Editing an antibody against a helix-turn-helix protein

The target was a sigma factor-like helix-turn-helix DNA-binding protein from Flavobacteriaceae.

Target sequence: MKTYSYDVPQDIFIRYQKAFEQVLDARHYEILRLRVEDGLGFSEIAKLYGLSTEYIRQCAELTFETLEQTGYVGKRVISK

Starting antibody Fv, with heavy (H:) and light (L:) chains each numbered sequentially: VH: EVQLVESGGGLVQPKGSLKLSCAASGFTFSDYEMNWVRQAPGKGLEWVARIFTKKLNYVTYYADSVKDRFTISRDDSQSMLYLQMNNLKTEDTAMYYCVRYDGSYWGQGTSVTVSS VL: DIQMTQSPASLSASVGETVTITCRASGNIGSFLAWFQQKQGKSPQLLVYNAGYLEDGVPSRFSGSGSGTQYSLKINSLQPEDFGSYYCQHYKGLIRTFGGGTKLEIK

Folding the sequences together gives this model.
């Protein structure tokens, strides 16, 4: 069973950061920024907001799916 | 032009207190996480503290060496960053820099000397 | 806590030479690494972020590389103005840690 990375590559974020800020929900953009610029995990971000880790993970997945649909990113296999 | 200007340094005795200030201009201060970094005379750089933005509830983190003695804070309406330093030790002697989180802008530093 | 080991602690080189400074992290920092230059009596300046991206205005003779736990700053064709101290910094997660620094002296 394959699993996929929903991480946005750092080089893609740097290149398109302004576009992402314009097209993403403000909270979803901030979560993306924290992961890419600070290297925070979902549980660390959840603690900053006072929200559940699962909620933050779902926000990140939705962000990735949005950016994938517009051609900025593609899924990457994490494990076999 | 972006500017960060530190002030409030000086000579203080051990176990004393001092409050440093950093005045920010040339950017939207409230949008940026901020850091304090210090450098002891003739030594390397040491990260001291960070503070997040209002959107992230102004959460703070500290180096172990200053935890429970130093408090970072900010006033977004005045574009000011602060460092309250309590129970000072001789090893806190350093130049203290105000730094924007991305590391692109540093102030000139303010000197703190803790000596009996 | 991730510790940063920077080497060498000091380095002497001639104008025109190529030098490399390295940083090793005690755990994977995922390319969340910056390089700073500090000239005598001045505040540090950012050279490289995200391990390999040059800050605007930094000469192209500087380059960063590495991943995981090992990172390098390379200075090609060393110039007199490159004299000073160099620091790596990891910024993965909630805290930051600087390397011990490298003092670069020009012969």
């Amino acid at each position: 069973m394959k699993t996929y990375s929903y991480d946005v590559p750092q080089d893609i974020f740097i290149r398109y950061q302004k576009a992402f800020e314009q097209v993403l929900d403000a909270r979803h953009y901030e979560i993306l920024r924290l992961r890419v610029e600070d290297g925070l995990g979902f549980s660390e971000i959840a603690k900053l907001y006072g929200l559940s880790t699962e909620y933050i993970r779902q926000c990140a997945e939705l962000t990735f799916e949005t950016l994938e649909q517009t051609g900025y990113v593609g899924k990457r296999v994490i494990s076999k | 032009e972006v500017q960060l200007v530190e002030s409030g340094g000086g000579l203080v005795q051990p176990k004393g207190s001092l409050k440093l200030s950093c005045a920010a201009s040339g950017f939207t201060f409230s949008d940026y996480e901020m850091n304090w970094v210090r450098q002891a005379p003739g030594k390397g750089l040491e990260w001291v503290a960070r503070i997040f933005t209002k959107k992230l509830n102004y959460v703070t983190y500290y180096a172990d060496s200053v935890k429970d003695r130093f408090t970072i804070s900010r006033d977004d309406s005045q574009s000011m960053l602060y460092l309250q330093m309590n129970n000072l030790k001789t090893e806190d002697t350093a130049m203290y820099y105000c730094v924007r989180y991305d590391g692109s802008y540093w102030g000139q530093g303010t000197s703190v000397t803790v000596s009996s | 806590d991730i510790q940063m080991t920077q080497s060498p602690a000091s380095l002497s080189a001639s104008v025109g030479e190529t030098v490399t400074i390295t940083c090793r992290a005690s755990g994977n920092i995922g390319s969340f690494l910056a390089w700073f230059q500090q000239k005598q009596g001045k505040s540090p300046q950012l050279l490289v972020y995200n391990a390999g991206y040059l800050e605007d205005g930094v000469p192209s003779r500087f380059s960063g590389s590495g991943s995981g736990t090992q990172y390098s700053l390379k200075i090609n064709s060393l110039q007199p103005e490159d004299f000073g101290s160099y620091y790596c910094q990891h910024y993965k997660g909630l805290i930051r840690t600087f390397g011990g620094g490298t003092k670069l002296e020009i012969k």

All structures and binding effects described here were inferred by computation, not observed in experiments.

Round 1 tried H:Arg50Tyr + L:Gly93Pro. Both original residues held the target's Asp38: H:Arg50 in CDR-H2 through a salt bridge, and L:Gly93 in CDR-L3 through a hydrogen bond between backbones. Computed binding went down sharply, and the variant could not be placed reliably on the target. Tyrosine lacks arginine's charge, while proline restricts the backbone and has no amide hydrogen to donate, so either edit could have loosened the hold on Asp38.

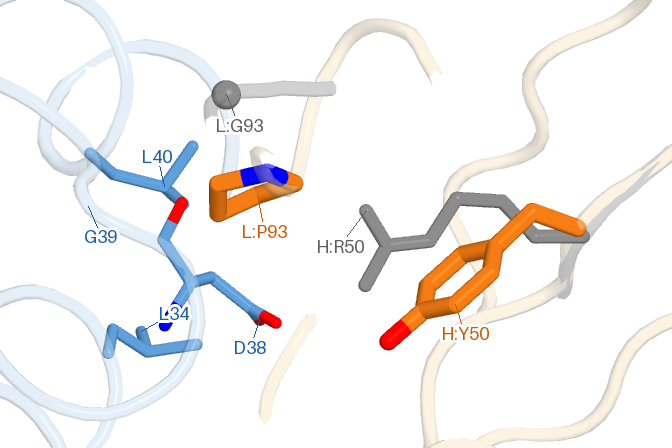
H:Arg50Tyr + L:Gly93Pro laid onto the earlier design's pose near target Leu34, Asp38, Gly39 and Leu40, with old side chains gray, new ones orange and target residues blue. Each close-up shows one of several predicted models, with close polar atoms joined by dashes; the description keeps to bonds found in a majority of the models.

Round 2 returned to the starting design, still the parent sequence, for H:Tyr101Trp. This CDR-H3 tyrosine formed a hydrogen bond with the target's Glu37. The edit was predicted to be very harmful, and no dependable model of the complex emerged. Tryptophan is bulkier and carries its hydrogen-bond donor elsewhere, so it probably could not stand in for the tyrosine hydroxyl.

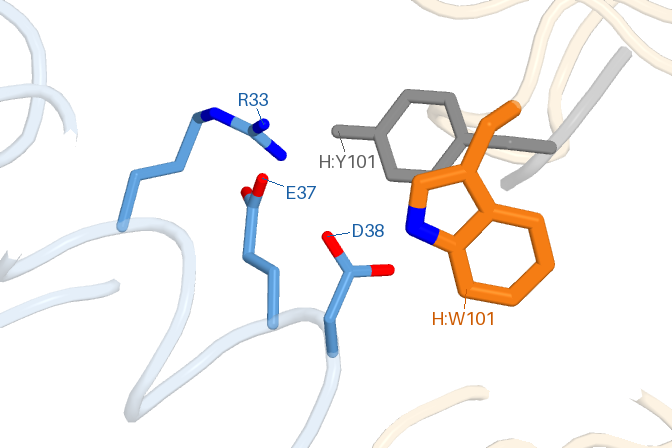
H:Tyr101Trp beside target Arg33, Glu37 and Asp38.

In round 3, H:Phe52Met replaced a CDR-H2 ring that rested against the target's Leu48. Computed binding went down, and the variant's position was uncertain. Methionine is also hydrophobic, but its flexible chain may have supported Leu48 less well than a rigid, flat ring.

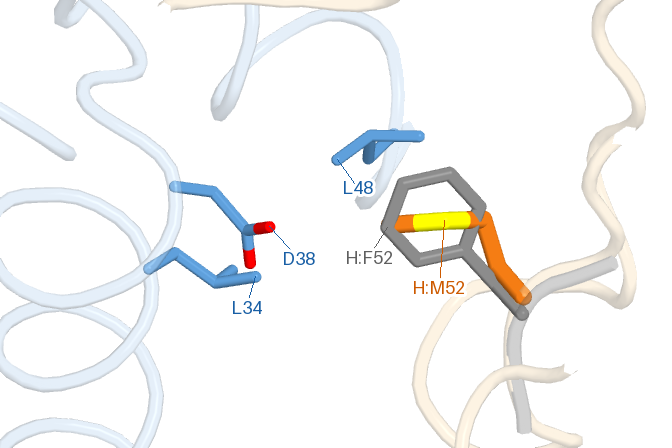
H:Phe52Met near target Leu34, Asp38 and Leu48.

Round 4 tested L:Tyr91His in CDR-L3, where the tyrosine lay against the target's Glu37. This was predicted to be helpful, and the variant became the parent sequence. The histidine made a hydrogen bond to the backbone of Glu37. Its smaller ring apparently put a polar nitrogen within reach of the main chain, turning simple contact into a directional bond.

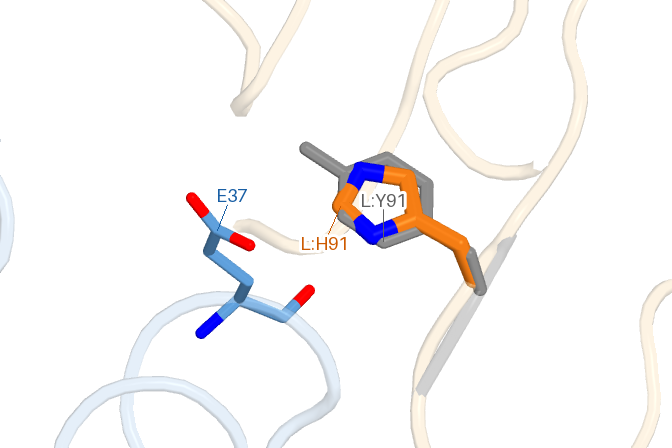
L:Tyr91His beside target Glu37.

Round 5 combined H:Leu56Ala + L:Arg96Gly. The CDR-H2 leucine touched the target's Leu34 and Tyr49, and the CDR-L3 arginine formed a salt bridge with its Asp38. Computed binding fell steeply, leaving no trustworthy pose. Losing the charge partner of Asp38 was a plausible cause, but alanine also offered less surface than leucine, and the two effects could not be separated.

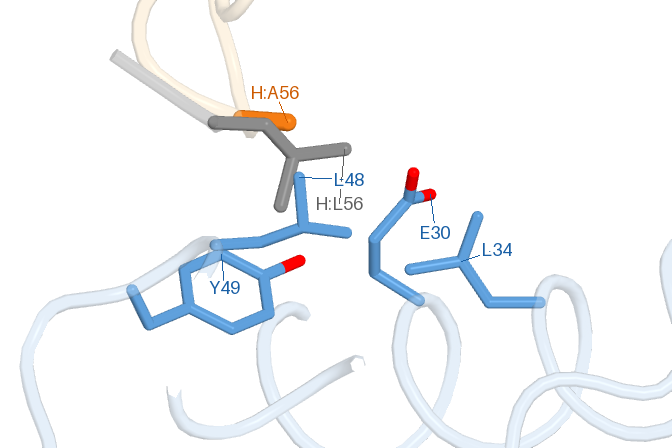
H:Leu56Ala near target Glu30, Leu34, Leu48 and Tyr49.

Round 6 added a hydroxyl to each of two rings with H:Phe52Tyr + L:Phe32Tyr. H:Phe52 met the target's Leu48, while L:Phe32 in CDR-L1 spread over target Gln10 and the stretch from Val36 to Gly39. The pair was predicted to be harmless but brought no gain, so the parent sequence stayed. H:Tyr52 touched Leu34 and Leu48 and hydrogen-bonded to Asp38. L:Tyr32 bonded to the Val36 backbone and reached Phe13 and Ile14, but left Asp38 and Gly39. New hydrogen bonds must repay the cost of displacing water, and these may only have broken even.

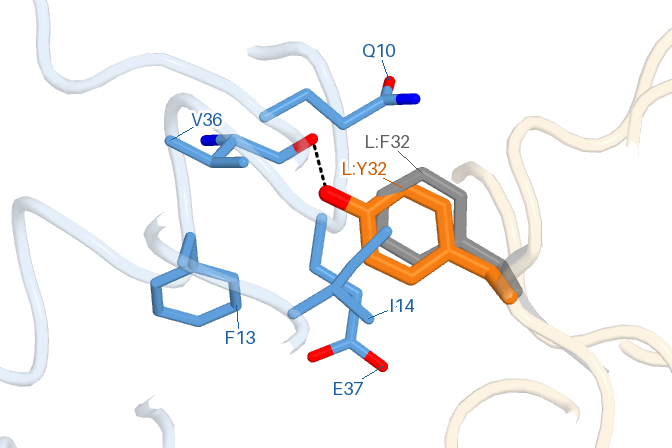
L:Phe32Tyr, with the old binder laid onto the new pose, near target Gln10, Phe13, Ile14, Val36 and Glu37.

Round 7 made the single edit H:Leu56Gln, at the leucine that contacted the target's Leu34 and Tyr49. Computed binding hardly moved, and the edit was not kept. Glutamine stayed against Tyr49 but gave up Leu34, suggesting that this position did not depend on a purely hydrophobic side chain.

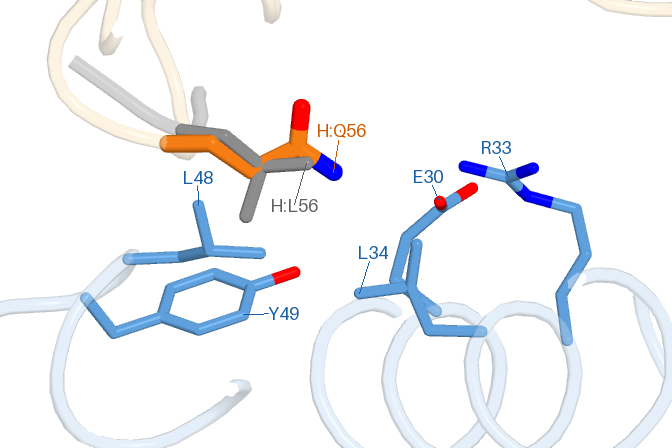
H:Leu56Gln among target Glu30, Arg33, Leu34, Leu48 and Tyr49.

In round 8, H:Phe52Leu + H:Val59Ile changed two CDR-H2 residues that both pressed on the target's Leu48. Together they were predicted to be strongly harmful, and the complex could not be modelled with confidence. The result fitted a preference for an aromatic ring at H:52, although crowding by the larger isoleucine could also have contributed.

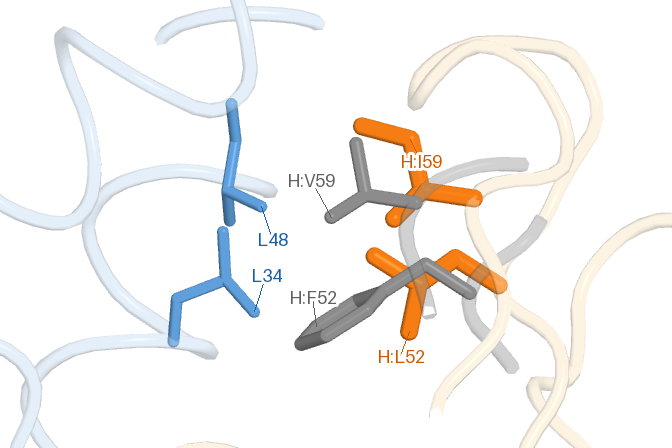
H:Phe52Leu + H:Val59Ile near target Leu34 and Leu48.

Round 9 introduced H:Lys55Met + L:Tyr49Arg. The CDR-H2 lysine only grazed the target's Tyr49, and the light-chain framework tyrosine only brushed the target's Ile14. Computed binding went up, and both edits entered the parent sequence. H:Met55 settled against target Ala26, Arg27, Glu30 and Tyr49, while L:Arg49 formed a salt bridge with Glu37. An uncharged methionine can lie along the carbon portions of charged side chains, and arginine complements an acid. Either or both could have supplied the gain.

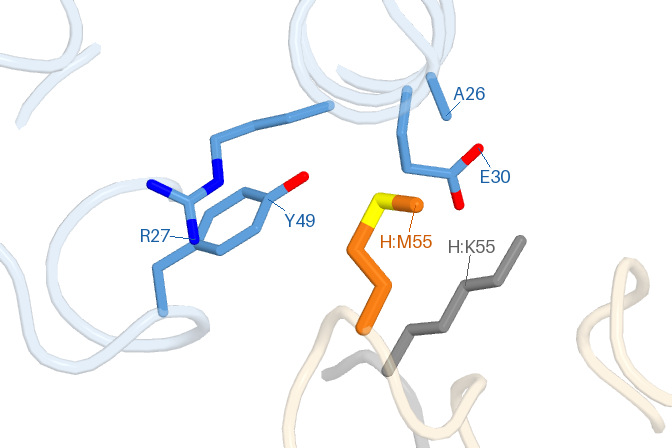
H:Lys55Met beside target Ala26, Arg27, Glu30 and Tyr49.

Round 10 applied H:Leu56Gln to this new parent sequence, in which the leucine touched the target's Glu30, Leu34 and Tyr49. The edit was predicted to be harmless, with no benefit, and was set aside. Glutamine retained only Tyr49. Elsewhere, H:Met55 lost contact with target Glu30, and H:Tyr61 with target Leu48. The contacts did not explain why these losses cost so little.

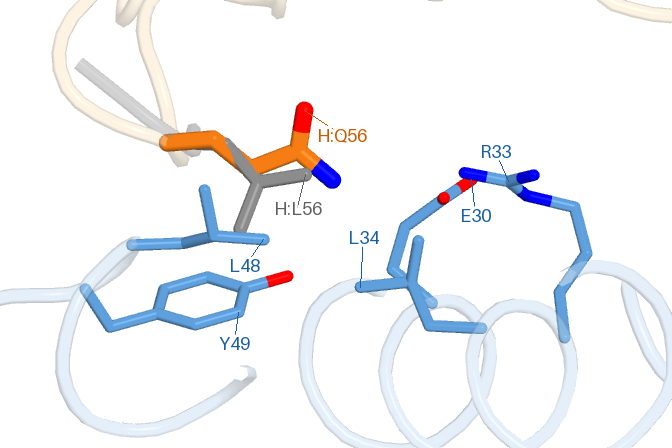
H:Leu56Gln with target Glu30, Arg33, Leu34, Leu48 and Tyr49.

Round 11 tried H:Asn57Pro. This CDR-H2 asparagine hydrogen-bonded to the backbone of the target's Leu48 and Tyr49, at the end of a helix. Computed binding went down. Proline made only faint contact with Leu48, and H:Met55 slipped away from Glu30. Helix ends expose backbone carbonyls that welcome a donor, so proline's inability to donate probably mattered, perhaps along with a change in loop shape.

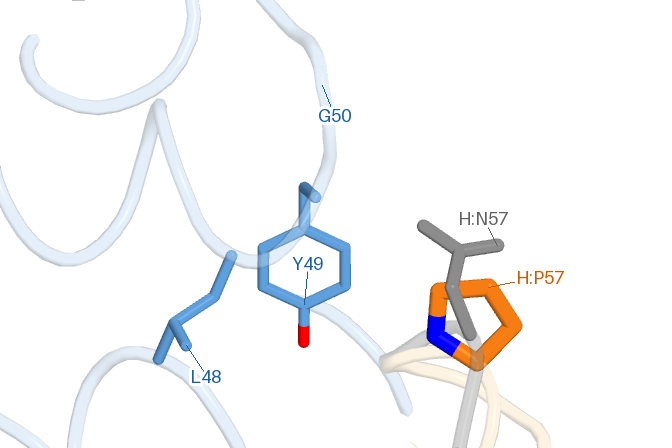
H:Asn57Pro near target Leu48, Tyr49 and Gly50.

Round 12 paired H:Val59Ile + L:Gly93Arg. The valine touched the target's Leu48, and the glycine shared a backbone hydrogen bond with its Asp38. The combination was predicted to be harmful and was dropped. Both contacts survived, and L:Arg93 even added contact with target Leu40 and a salt bridge to Glu44, but H:Asn57 lost its bond to the target's Tyr49 backbone. Isoleucine may have nudged CDR-H2, or arginine may have strained a backbone suited to glycine. An added salt bridge did not guarantee a better design.

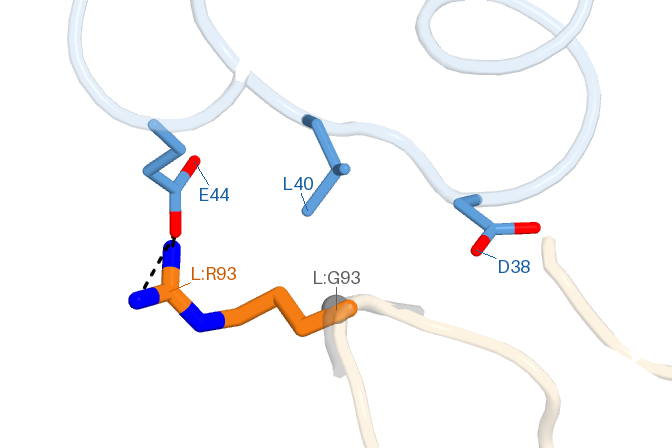
L:Gly93Arg beside target Asp38, Leu40 and Glu44.

In round 13 the edit was L:Asn50Val, at a CDR-L2 residue lying against the target's Ile14. Computed binding stayed about level, and the parent sequence kept its asparagine. Valine touched both Gln10 and Ile14, so this spot seemed to accept a small side chain whether polar or hydrophobic.

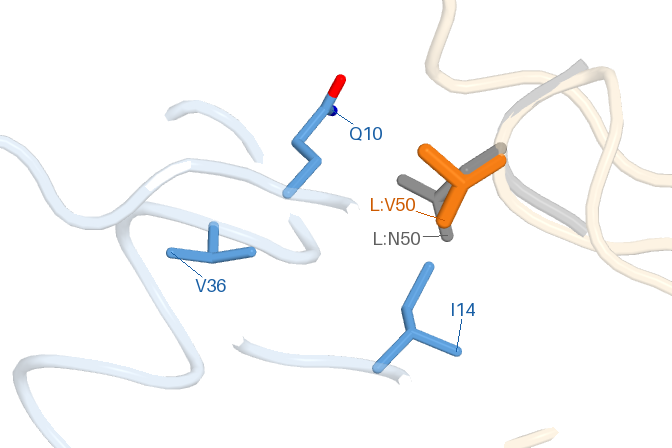
L:Asn50Val near target Gln10, Ile14 and Val36.

Round 14 tested L:Phe32Leu. By then the phenylalanine covered the target's Glu37, Asp38 and Gly39, where a helix runs into a loop. The edit was predicted to be helpful and was carried forward. Leucine kept Glu37 and Asp38 and let go of Gly39. The contacts alone did not account for the gain, though a more compact side chain may have fitted this bend more comfortably.

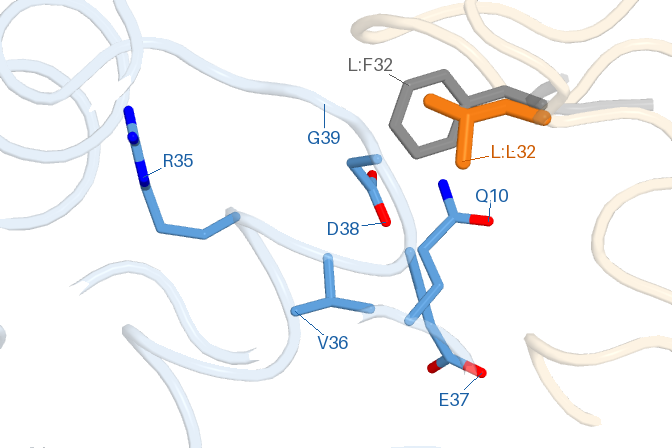
L:Phe32Leu near target Gln10 and Arg35 through Gly39.

Round 15 made H:Leu56Gln in the updated parent sequence, where the leucine reached the target's Glu30, Leu34, Leu48 and Tyr49. Computed binding was essentially unchanged, and the edit was not retained. Glutamine touched Tyr49 and hydrogen-bonded to it, while H:Arg50 came close to the similarly charged target Arg33. The new bond may have roughly offset the lost packing and the repulsion.

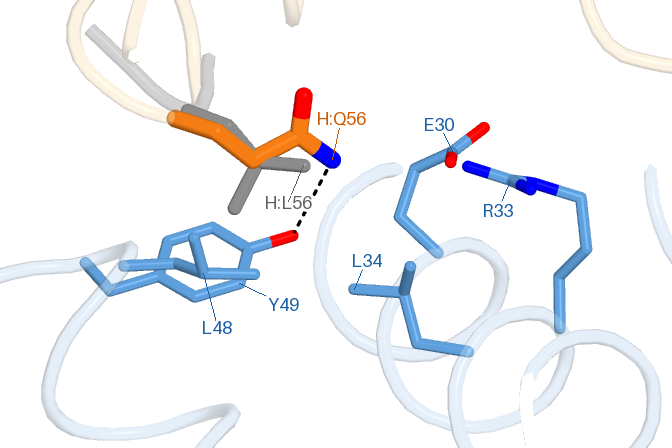
H:Leu56Gln alongside target Glu30, Arg33, Leu34, Leu48 and Tyr49.

Round 16 brought in two charges with H:Tyr32Glu + L:Leu32Arg. The CDR-H1 tyrosine scarcely reached the target's Glu21, whereas the leucine sat on its Glu37 and Asp38. The pair was predicted to be neither helpful nor harmful, and the parent sequence stood. H:Glu32 made no lasting contact. L:Arg32 lay along target Glu37 to Gly39 and bonded to the Val36 backbone, without forming a salt bridge. Its long carbon stem probably substituted for leucine.

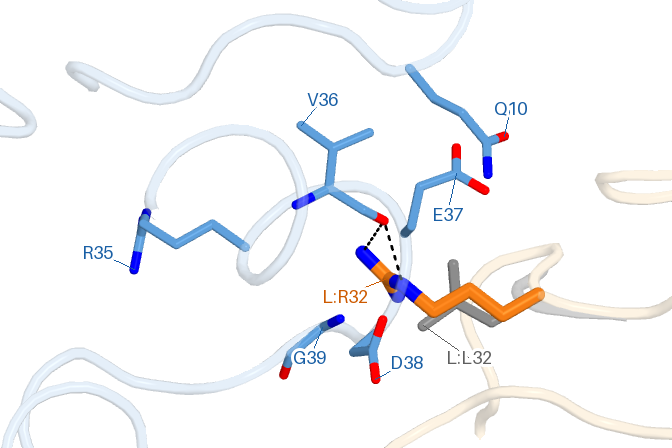
L:Leu32Arg near target Gln10 and Arg35 through Gly39.

Round 17 enlarged one side chain and removed another with H:Val59Phe + L:Leu32Gly. The valine contacted the target's Leu48, and the leucine its Glu37 and Asp38. Computed binding went down by a wide margin. H:Phe59 still met Leu48, but L:Leu94 no longer did. L:Gly32 had no stable contact, although neighbouring L:Ser31 gained a hydrogen bond to target Gln10. Uncovering the acidic pair and crowding Leu48 were both plausible causes.

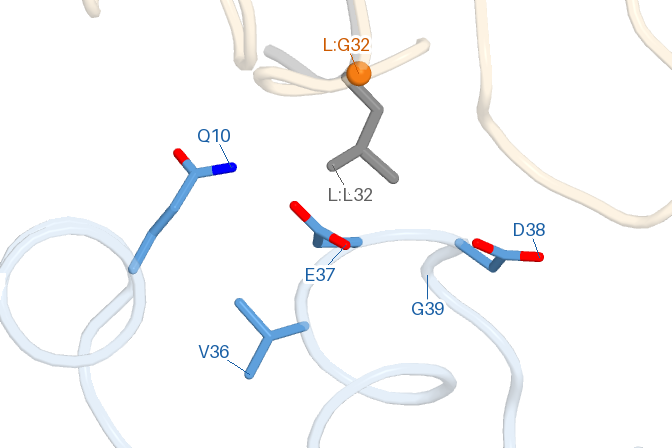
L:Leu32Gly near target Gln10 and Val36 through Gly39.

Round 18 joined H:Thr53Leu + H:Leu56Gln in CDR-H2. The threonine had no consistent contact with the target, while the leucine touched its Glu30, Leu34, Leu48 and Tyr49. Computed binding went up, and both edits were kept. H:Leu53 rested against Glu30, and H:Gln56 hydrogen-bonded to Glu30 and Tyr49 while touching Leu48 and Tyr49. Meanwhile H:Arg50 approached target Arg33, and L:Leu94 left Leu48. Since H:Leu56Gln alone had been neutral in the same parent sequence, the gain appeared to need H:Leu53, either for its own packing or for helping the glutamine meet Glu30.

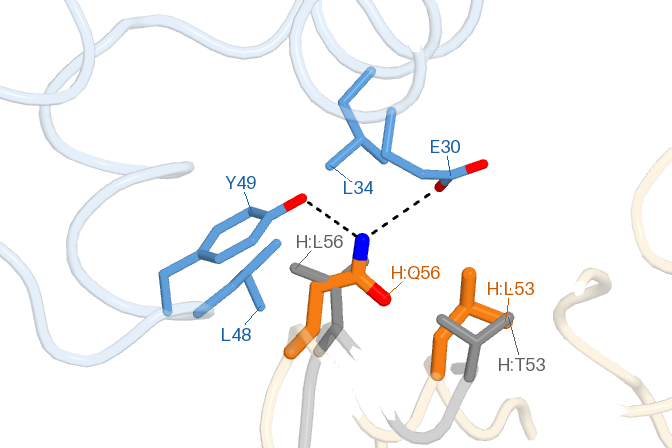
H:Thr53Leu + H:Leu56Gln beside target Glu30, Leu34, Leu48 and Tyr49.

That variant was the best design overall, carrying H:Thr53Leu + H:Lys55Met + H:Leu56Gln + L:Phe32Leu + L:Tyr49Arg + L:Tyr91His. Its computed binding was far above that of the starting design, and its interface was modelled with confidence.

Final sequence: VH: EVQLVESGGGLVQPKGSLKLSCAASGFTFSDYEMNWVRQAPGKGLEWVARIFLKMQNYVTYYADSVKDRFTISRDDSQSMLYLQMNNLKTEDTAMYYCVRYDGSYWGQGTSVTVSS VL: DIQMTQSPASLSASVGETVTITCRASGNIGSLLAWFQQKQGKSPQLLVRNAGYLEDGVPSRFSGSGSGTQYSLKINSLQPEDFGSYYCQHHKGLIRTFGGGTKLEIK

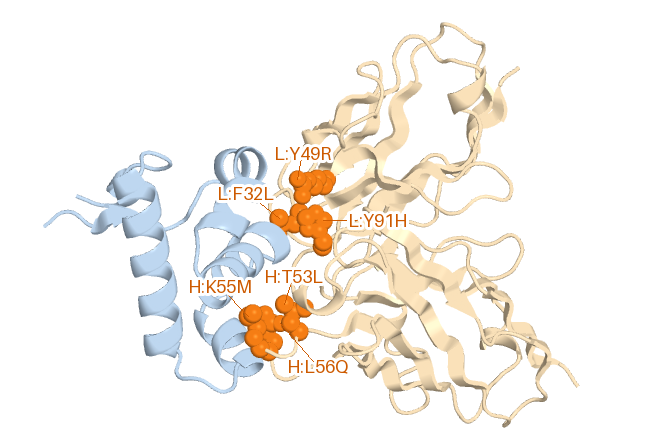
The whole final complex, with the target pale blue, the binder pale orange and side chains that differ from the start shown as orange spheres.

The predictions favored a binder that surrounded the target's Glu37 and Asp38 with positive charges and hydrogen-bond partners. Asp38 was held by H:Arg50, L:Arg96 and the backbone of L:Gly93, and Glu37 by H:Tyr101, L:Arg49 and L:His91. A medium-sized leucine at L:32 covered both acids and was preferred to phenylalanine.

At the target's Leu48 and Tyr49, the models favored an aromatic ring at H:52, a small valine at H:59 and an asparagine at H:57 to bond with the backbone. Toward target Glu30, they favored hydrophobic side chains at H:53 and H:55, with glutamine at H:56 accompanying H:Leu53. L:50, facing target Ile14, was more tolerant.

The predictions argued against tryptophan at H:101, proline at H:57 and methionine at H:52. They also cautioned against removing the arginines around Asp38, replacing L:Gly93, enlarging H:59 or stripping the side chain from L:32, although each of those edits was tested only alongside another.